The target is a CHAT domain-containing protein from Catenulispora, possibly just one domain of it. The site in question combines a helical surface with neighbouring loops, and the binder is a 68-residue minibinder.

Target sequence: MILSVCRDDLKGTWEVAKCSLHAHPDVFHSAHLVFESEVPMLGVNEDLYVIAHGASIGDEGKPVIGDAHDALYLDAPTFWENVKNIFPEGYQASVYVSACESADPGPGLDFSFTEMFAVYVKSERSVNCRVYGHKGSVGGEIPLPDEDLWIEADLA

Starting binder: MRRYIVRLTDEDGRPYYFDLDAGRPVPADPDEDYGVSMTRAEFKRFARLFLGDPANKNFTLEVEEVRQ

Predicted starting complex, target first:
Amino acid sequence: MILSVCRDDLKGTWEVAKCSLHAHPDVFHSAHLVFESEVPMLGVNEDLYVIAHGASIGDEGKPVIGDAHDALYLDAPTFWENVKNIFPEGYQASVYVSACESADPGPGLDFSFTEMFAVYVKSERSVNCRVYGHKGSVGGEIPLPDEDLWIEADLA
Amino acid sequence: MRRYIVRLTDEDGRPYYFDLDAGRPVPADPDEDYGVSMTRAEFKRFARLFLGDPANKNFTLEVEEVRQ
């Protein structure tokens, strides 16, 4: 499943979600807007791909993802609150956060967006899931899971 | 330097604090602030201890990041 962190279907992140799904339907399977009324629950073994704008440090001094065109900025706990209900109990698949700097701690920060998000999803669903982020800039289609671009979030 | 204020509540909304020395949640007085102020190193240790125990899966976690 691809989840686009934007308010409507007119955004570049939604275009990336559609292009990625069309190019690799056997990897991504579906695409949804994060705020649509009926995002399906993930399967226990279903990977989640998040496409968003990202910054290692936002205006409030925290790592964020979202949509700059609508001034939508979500830190890790806020993003978790918006998506937690799509995660089944015992979730054991992978979350890939395709957002710029999602694996980078910002200047003066101790943890990246994906490091903080991993604490929330593992604590409230299952330690058996994995969360991956991206260092530096990301653009174009969502990277495939076997590409050497993904950084696993691990606080331990 | 940043601090991480960790608060825990159970499925009934009862407050707990995380005792880093005991490595587990401990019932807190609901009339007191049950937040535990942690350094970066303490928060990483908290995350390992808390996530490593299946008994903790029913807690709701709140983390407040503050600058010192």
């Amino acid at each position: 499943m691809i989840l686009s962190v934007c308010r409507d279907d007119l955004k570049g992140t939604w275009e990336v979600a559609k292009c990625s799904l069309h190019a690799h339907p056997d990897v991504f399977h579906s695409a949804h807007l994060v705020f649509e009324s009926e995002v399906p629950m993930l399967g226990v073994n279903e990977d989640l791909y998040v496409i968003a704008h990202g910054a290692s440090i936002g205006d409030e001094g925290k790592p964020v993802i979202g949509d700059a065109h609508d001034a939508l900025y979500l830190d890790a706990p806020t993003f978790w609150e918006n998506v937690k209900n799509i995660f089944p109990e015992g979730y054991q698949a992978s979350v890939y956060v395709s957002a710029c700097e999602s694996a980078d701690p910002g200047p003066g920060l101790d943890f990246s967006f994906t490091e903080m998000f991993a604490v929330y999803v593992k604590s409230e669903r299952s330690v058996n899931c994995r969360v991956y982020g991206h260092k530096g800039s990301v653009g174009g289609e969502i990277p495939l899971p076997d590409e050497d671009l993904w950084i696993e979030a691990d606080l331990a | 330097m940043r601090r991480y204020i960790v608060r825990l509540t159970d499925e009934d909304g009862r407050p707990y604090y995380f005792d880093l020395d005991a490595g587990r949640p401990v019932p807190a007085d609901p009339d007191e602030d049950y937040g535990v102020s942690m350094t970066r190193a303490e928060f990483k240790r908290f995350a390992r201890l808390f996530l490593g125990d299946p008994a903790n899966k029913n807690f709701t976690l709140e983390v407040e990041e503050v600058r010192q």

Every structure and binding outcome described here is computed, not measured.

At the start, the binder's first strand puts Arg2 and Tyr4 against the target loop running from Gly108 to Phe111. The binder's helix sets Arg40, Phe43 and Lys44 around target Phe111, with Phe50 and Leu51 further along by target Ser123. On its fifth strand, Leu61 and Val63 meet target Tyr120. All changes below are in the binder, and each mutant is built on and compared with the best design so far, which I call the reference.

The Arg40Lys + Thr60Arg + Glu62His mutant is predicted to bind the target better. Lys40 rests on target Asp110 and Phe111 as the arginine did, and position 62 still only grazes target Tyr120. Thr60, on the fifth strand, hardly reached target Glu124, whereas the longer Arg60 forms a salt bridge with target Glu81, despite the like charge of target Lys84 nearby. Binder Phe43 also picks up target Leu155. The salt bridge is a plausible source of the gain, though it is not tested alone. All three changes go into the reference.

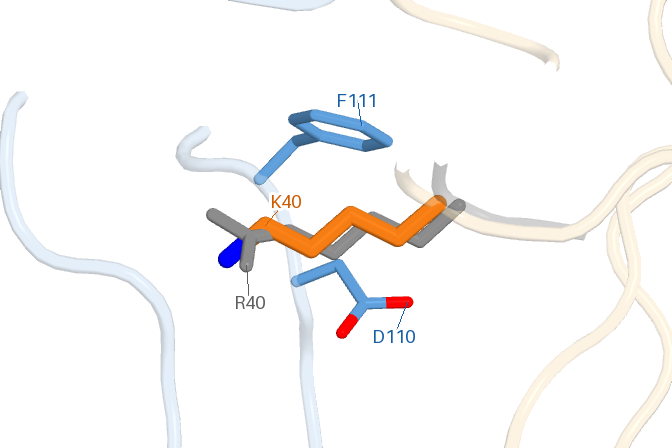
Arg40Lys beside target Asp110 and Phe111, with the old side chain in gray, the new one in orange and target residues in blue. The close-ups each come from a single predicted structure, whose polar contacts are dashed; some don't hold up in repeat predictions, and the text doesn't count them.

Predicted affinity for Lys44Met shows a steep decline from the reference. Lys44, on the helix, lies against target Phe111, and with methionine the binder can no longer be placed reliably. Methionine offers a similar length without the amine, so the charge or polarity probably matters here. Lys44 stays.

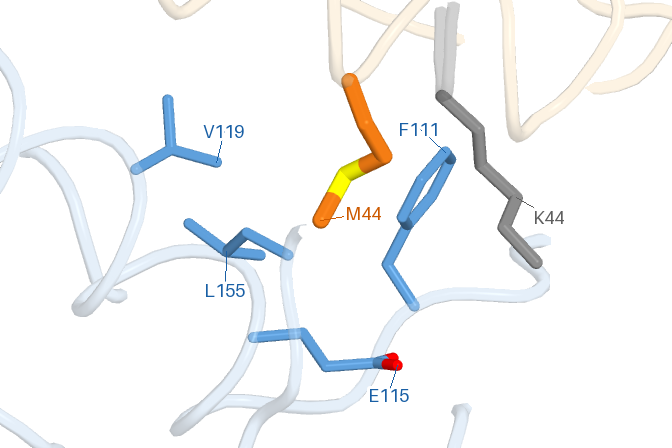
Lys44Met with target Phe111, Glu115, Val119 and Leu155.

Here Arg48Gln sharply lowers predicted binding. Arg48, a helical turn further on, leans on target Ala156, and the mutant has no dependable docked position. Glutamine is shorter and neutral, so reach or charge may be needed, but that modest contact hardly explains so large a loss. Arg48 is kept.

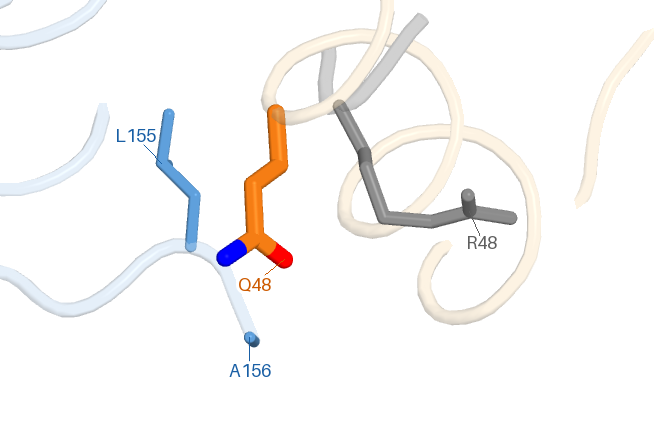
Arg48Gln near target Leu155 and Ala156.

As long as Phe43Trp + Lys44Val + Arg60Tyr is included, the binder is expected to fall far short of the reference. Phe43 normally nestles among target Phe111, Met116 and Leu155, where tryptophan may be too bulky. The other changes remove the lysine lying on target Phe111 and the arginine paired with target Glu81. No convincing complex emerges, the blame cannot be divided, and the set is dropped.

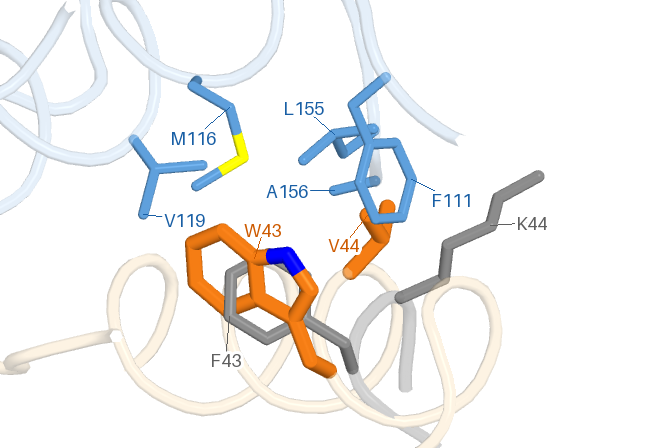
Phe43Trp and Lys44Val, overlaid on the earlier design's pose, with target Phe111, Met116, Val119 and Leu155.

The binder bearing Lys40His is predicted to engage the target much less tightly than the reference does. Lys40 lies across target Asp110 and Phe111, while the histidine mutant finds no clear binding mode. A long, flexible, positive side chain seems suited to an acid beside an aromatic ring, and histidine is shorter and mostly neutral. The lysine remains.

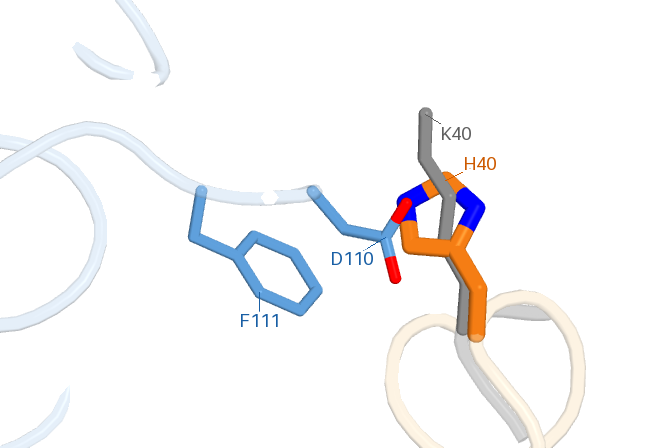
Lys40His next to target Asp110 and Phe111.

With Thr39Ser + Lys40Arg + Arg67Pro, the binder is expected to bind about as tightly as before. Neither loop position 39 nor position 67, at the end of the fifth strand, holds a lasting target contact before or after. Arg40 covers target Asp110 and Phe111 as lysine does, while binder Arg2 loses its hydrogen bond to the backbone of target Gly108. Position 40 appears to accept either long basic residue. The reference is unchanged.

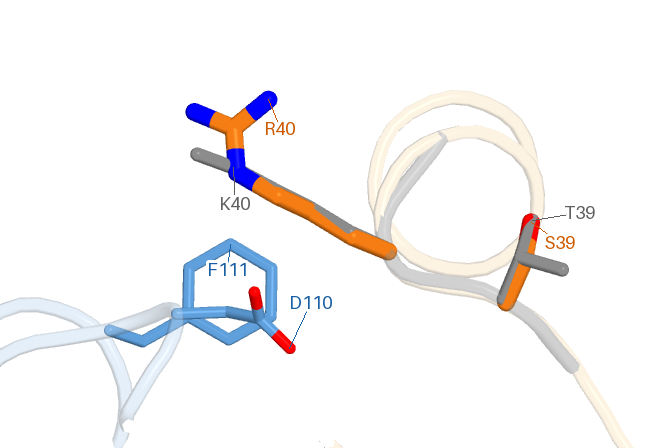
Lys40Arg and Thr39Ser with target Asp110 and Phe111.

The Arg2His + Phe43Leu + Leu51Met mutant is modelled as binding far worse. In the reference, Arg2 hydrogen-bonds to the backbone of target Gly61 and Gly108, Phe43 sits in the hydrophobic patch, and Leu51 rests on target Lys122, Ser123 and Val127. With all three areas altered, there is no trustworthy pose to inspect. Losing the aromatic ring is one possible cause among several, and none of the changes is kept.

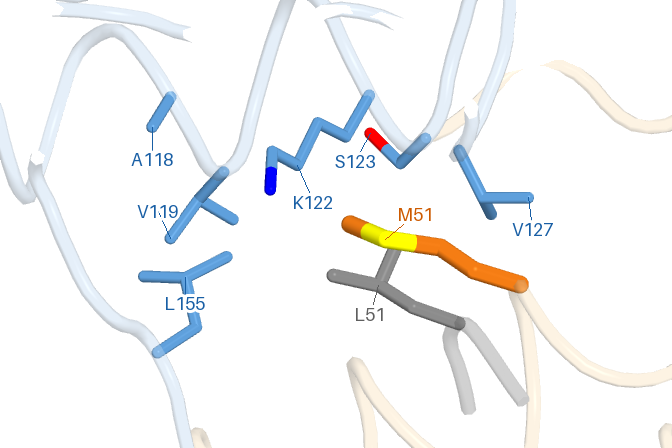
Leu51Met among target residues including Val119, Lys122, Ser123 and Val127.

For Ala47Gly, computed affinity declines from the reference. Ala47 just brushes target Leu155, and glycine makes no persistent contact. Besides giving up a methyl group, glycine tends to destabilize helices, which could matter in one that carries so much of the interface. Ala47 stays.

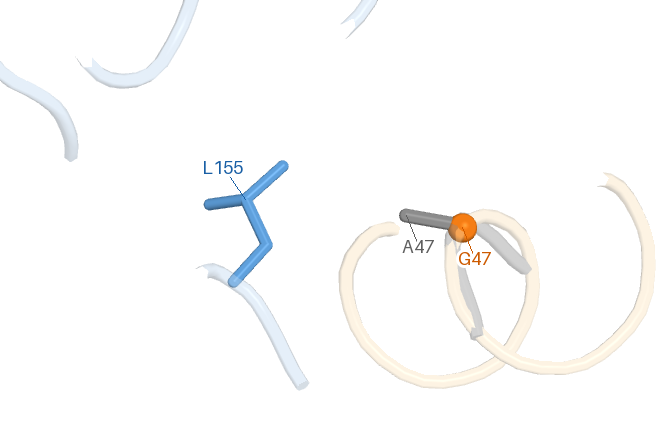
Ala47Gly beside target Leu155.

Here Arg2Asn raises predicted binding. Asn2 gives up the arginine's hydrogen bond to target Gly61 and its packing on target Leu109, keeps the bond to the backbone of target Gly108, and adds one to target Asp110. Binder Arg67 now settles against target Leu109. The gain may come from the new contacts or from removing a positive charge, and this mutant becomes the reference.

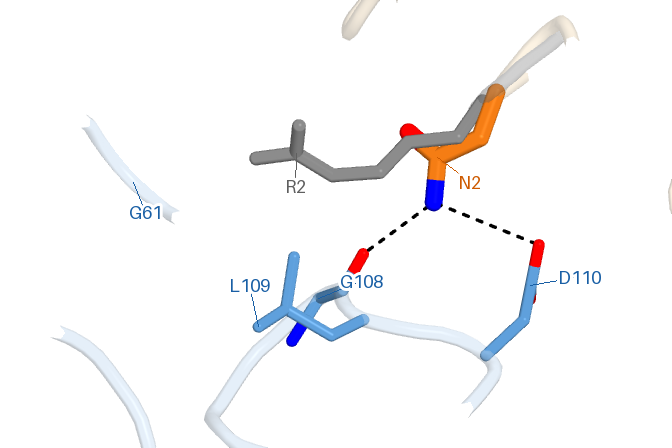
Arg2Asn with target Gly61, Gly108, Leu109 and Asp110.

As long as it carries Leu51Met + Lys57Gln + Leu61Val, the binder is predicted to underperform the reference. Met51 trades target Ser123 for target Val119, and loop position 57 skims target Ser123 either way. Leu61 lay firmly on target Tyr120, which the shorter valine scarcely reaches. That loss may outweigh the new contacts of binder Phe43, Ala47 and Val63 with target Val119, Leu155 and Met116 respectively, though the changes are not separated. The set is discarded.

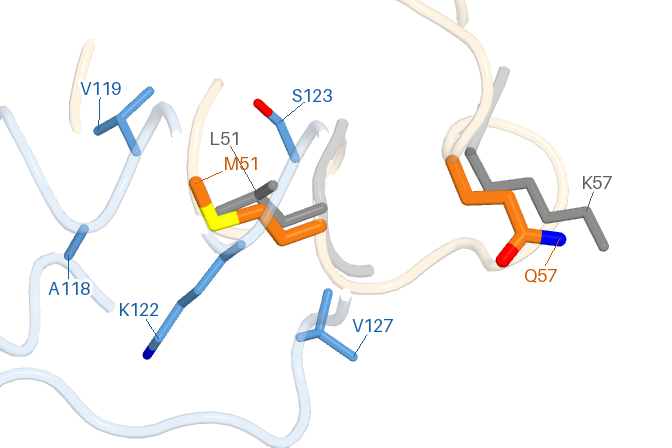
Leu51Met and Lys57Gln with target Ala118, Val119, Lys122, Ser123 and Val127.

The binder bearing Asn2Lys is expected to engage the target far less tightly than the reference does. Lysine reaches the backbone of target Gly61 and lies on target Leu109, much as arginine did, but lacks asparagine's hydrogen bonds to target Gly108 and Asp110. Binder Val63 also loses its backbone hydrogen bond to target Tyr120, and binder Arg67 comes off target Leu109. Positive charge may be unwelcome here, perhaps because target Lys62 is close. Lysine is not adopted.

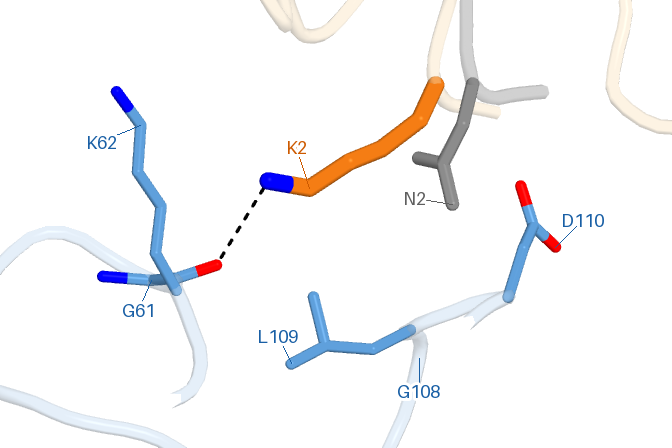
Asn2Lys with target Gly61, Lys62, Gly108, Leu109 and Asp110.

With Asn2Met, the binder is expected to bind more tightly. Methionine forfeits asparagine's hydrogen bonds and simply lies against target Leu109, which binder Arg67 largely vacates. Arginine and lysine touched that leucine too, so my inference is that this spot favors nonpolar packing without an attached charge. Exposed hydrogen bonds compete with water and can be cheap to give up. Met2 enters the reference.

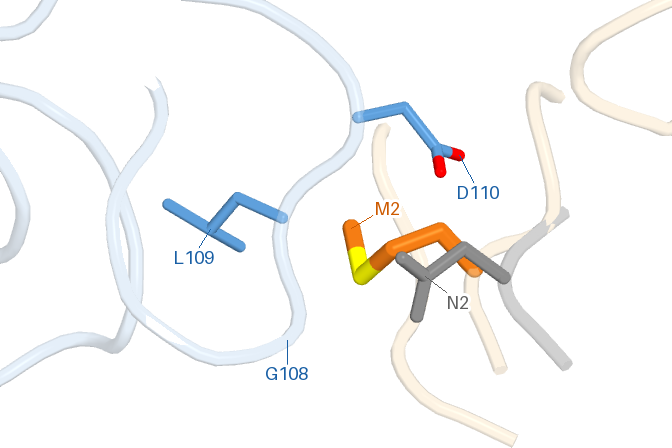
Asn2Met beside target Gly108, Leu109 and Asp110.

The Phe59Asp mutant is predicted to bind the target much worse. Phe59, in the loop before the fifth strand, only grazes target Ser123, yet the mutant cannot be docked with any certainty. Target contacts do not explain this. The ring may support the binder's own fold in a way a small acid cannot, and it is retained.

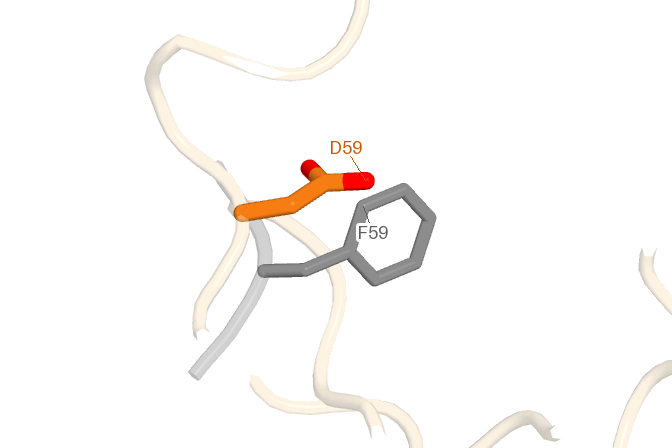
Phe59Asp, with no target residue near enough to be drawn.

Predicted affinity for Glu32Arg + Leu51Val + Phe59Asp drops far below the reference. Loop position 32 has no stable target contact either way, Val51 keeps leucine's partners and adds target Ala156, and Asp59 brushes target Glu124 instead of target Ser123. Binder Met2, Lys44 and Phe50 even gain contacts, so a busier interface need not be a better one. Phe59Asp is the likely culprit, since it is so damaging alone. Nothing is carried forward.

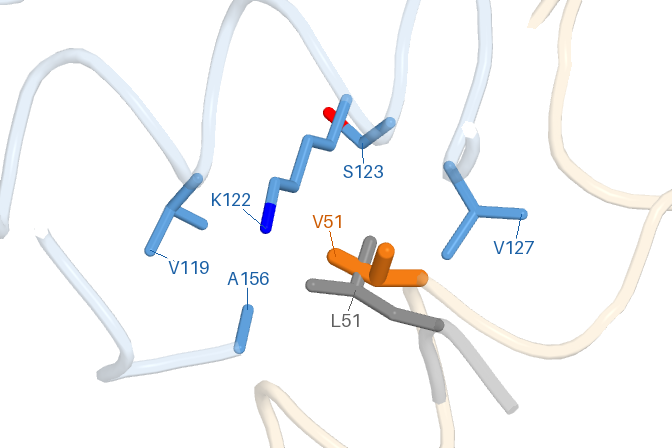
Leu51Val with target Val119, Lys122, Ser123, Val127 and Ala156.

Here Asn56Pro lowers modelled binding. Neither residue at this loop position holds on to the target. Binder Phe43 and Leu61 gain contact with target Val119, and binder Phe50 with target Ser123, so the contacts do not account for the decline. Proline may strain the loop by restricting its backbone. Asn56 stays.

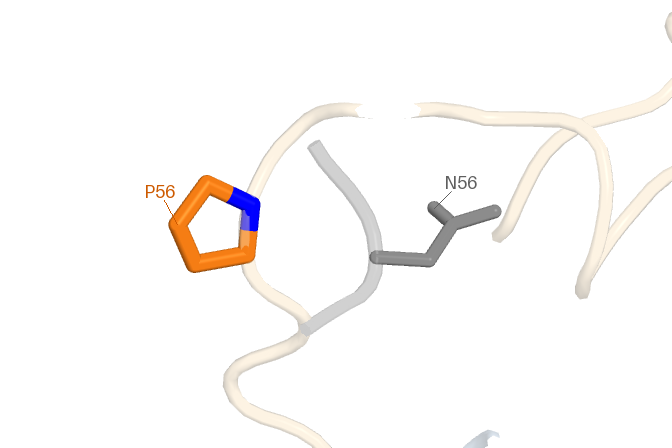
Asn56Pro, with the old binder overlaid on the new pose and no target residue close enough to show.

As long as Tyr34Trp + Phe50Tyr + Leu51Val is included, the binder is expected to track the reference closely. Loop position 34 stays out of the interface, Tyr50 sits more fully on target Ser123, and Val51 adds target Val119 and Ala156 to leucine's partners. Binder Lys57 gains a salt bridge with target Glu89 and binder Leu61 settles on target Tyr120, but binder Arg60 loses its bridge to target Glu81. These shifts may roughly cancel, and the reference stands.

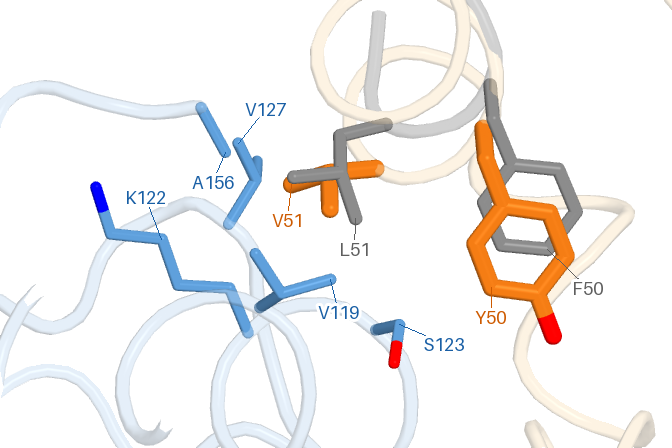
Leu51Val and Phe50Tyr with target Val119, Lys122, Ser123, Val127 and Ala156.

The binder bearing Lys57Leu + Val63Tyr + Arg67Asn is predicted to engage the target far less tightly than the reference does. Lys57 and Arg67 make only glancing contacts, near target Ser123 and Leu109 respectively, whereas Val63 lies directly on target Tyr120. The mutant yields no credible complex. Tyrosine may crowd that spot, although the lost positive charges could also contribute. The set is rejected.

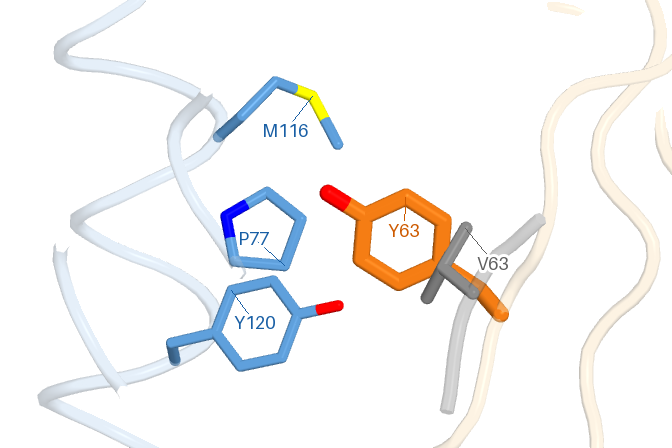
Val63Tyr with target Pro77, Met116 and Tyr120.

The best design overall is Arg2Met + Arg40Lys + Thr60Arg + Glu62His. It is predicted to bind far better than the starting binder, and its interface is modelled with confidence.

Final binder: MMRYIVRLTDEDGRPYYFDLDAGRPVPADPDEDYGVSMTKAEFKRFARLFLGDPANKNFRLHVEEVRQ

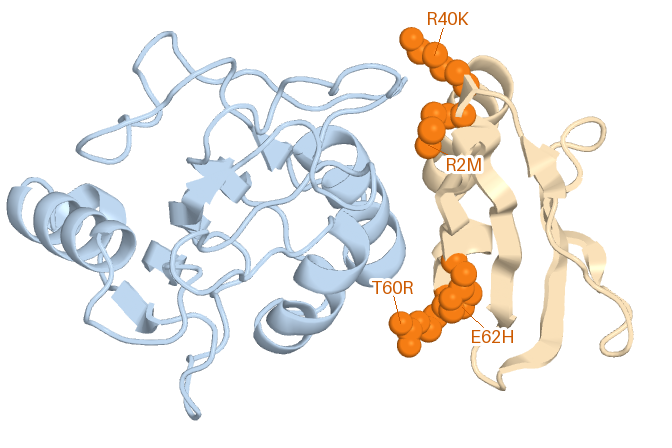
The whole final complex, with the target in pale blue, the binder in pale orange and side chains that differ from the start as orange spheres.

For this target, the predictions favor a binder that surrounds target Phe111. Here that job falls to binder Tyr4, which also hydrogen-bonds to target Asp110, together with lysine or arginine at 40, Phe43 and Lys44. At binder position 2 they favor an uncharged residue, with methionine against target Leu109 the best of those tried. Further along the binder's helix, they favor Ala47, Arg48 against target Ala156, and an aliphatic residue at 51, where leucine serves and valine appears tolerable. On the fifth strand, they support Arg60 facing target Glu81 and a compact Val63 on target Tyr120, though both rest on combined changes.

They argue against a positive charge at binder position 2, against replacing the long basic residues at 40, 44 or 48 with neutral ones, and tentatively against resizing Phe43 or shortening Leu61. Glycine at 47, proline at 56 and aspartate at 59 are also best avoided, since each weakens predicted binding from a position with little or no target contact.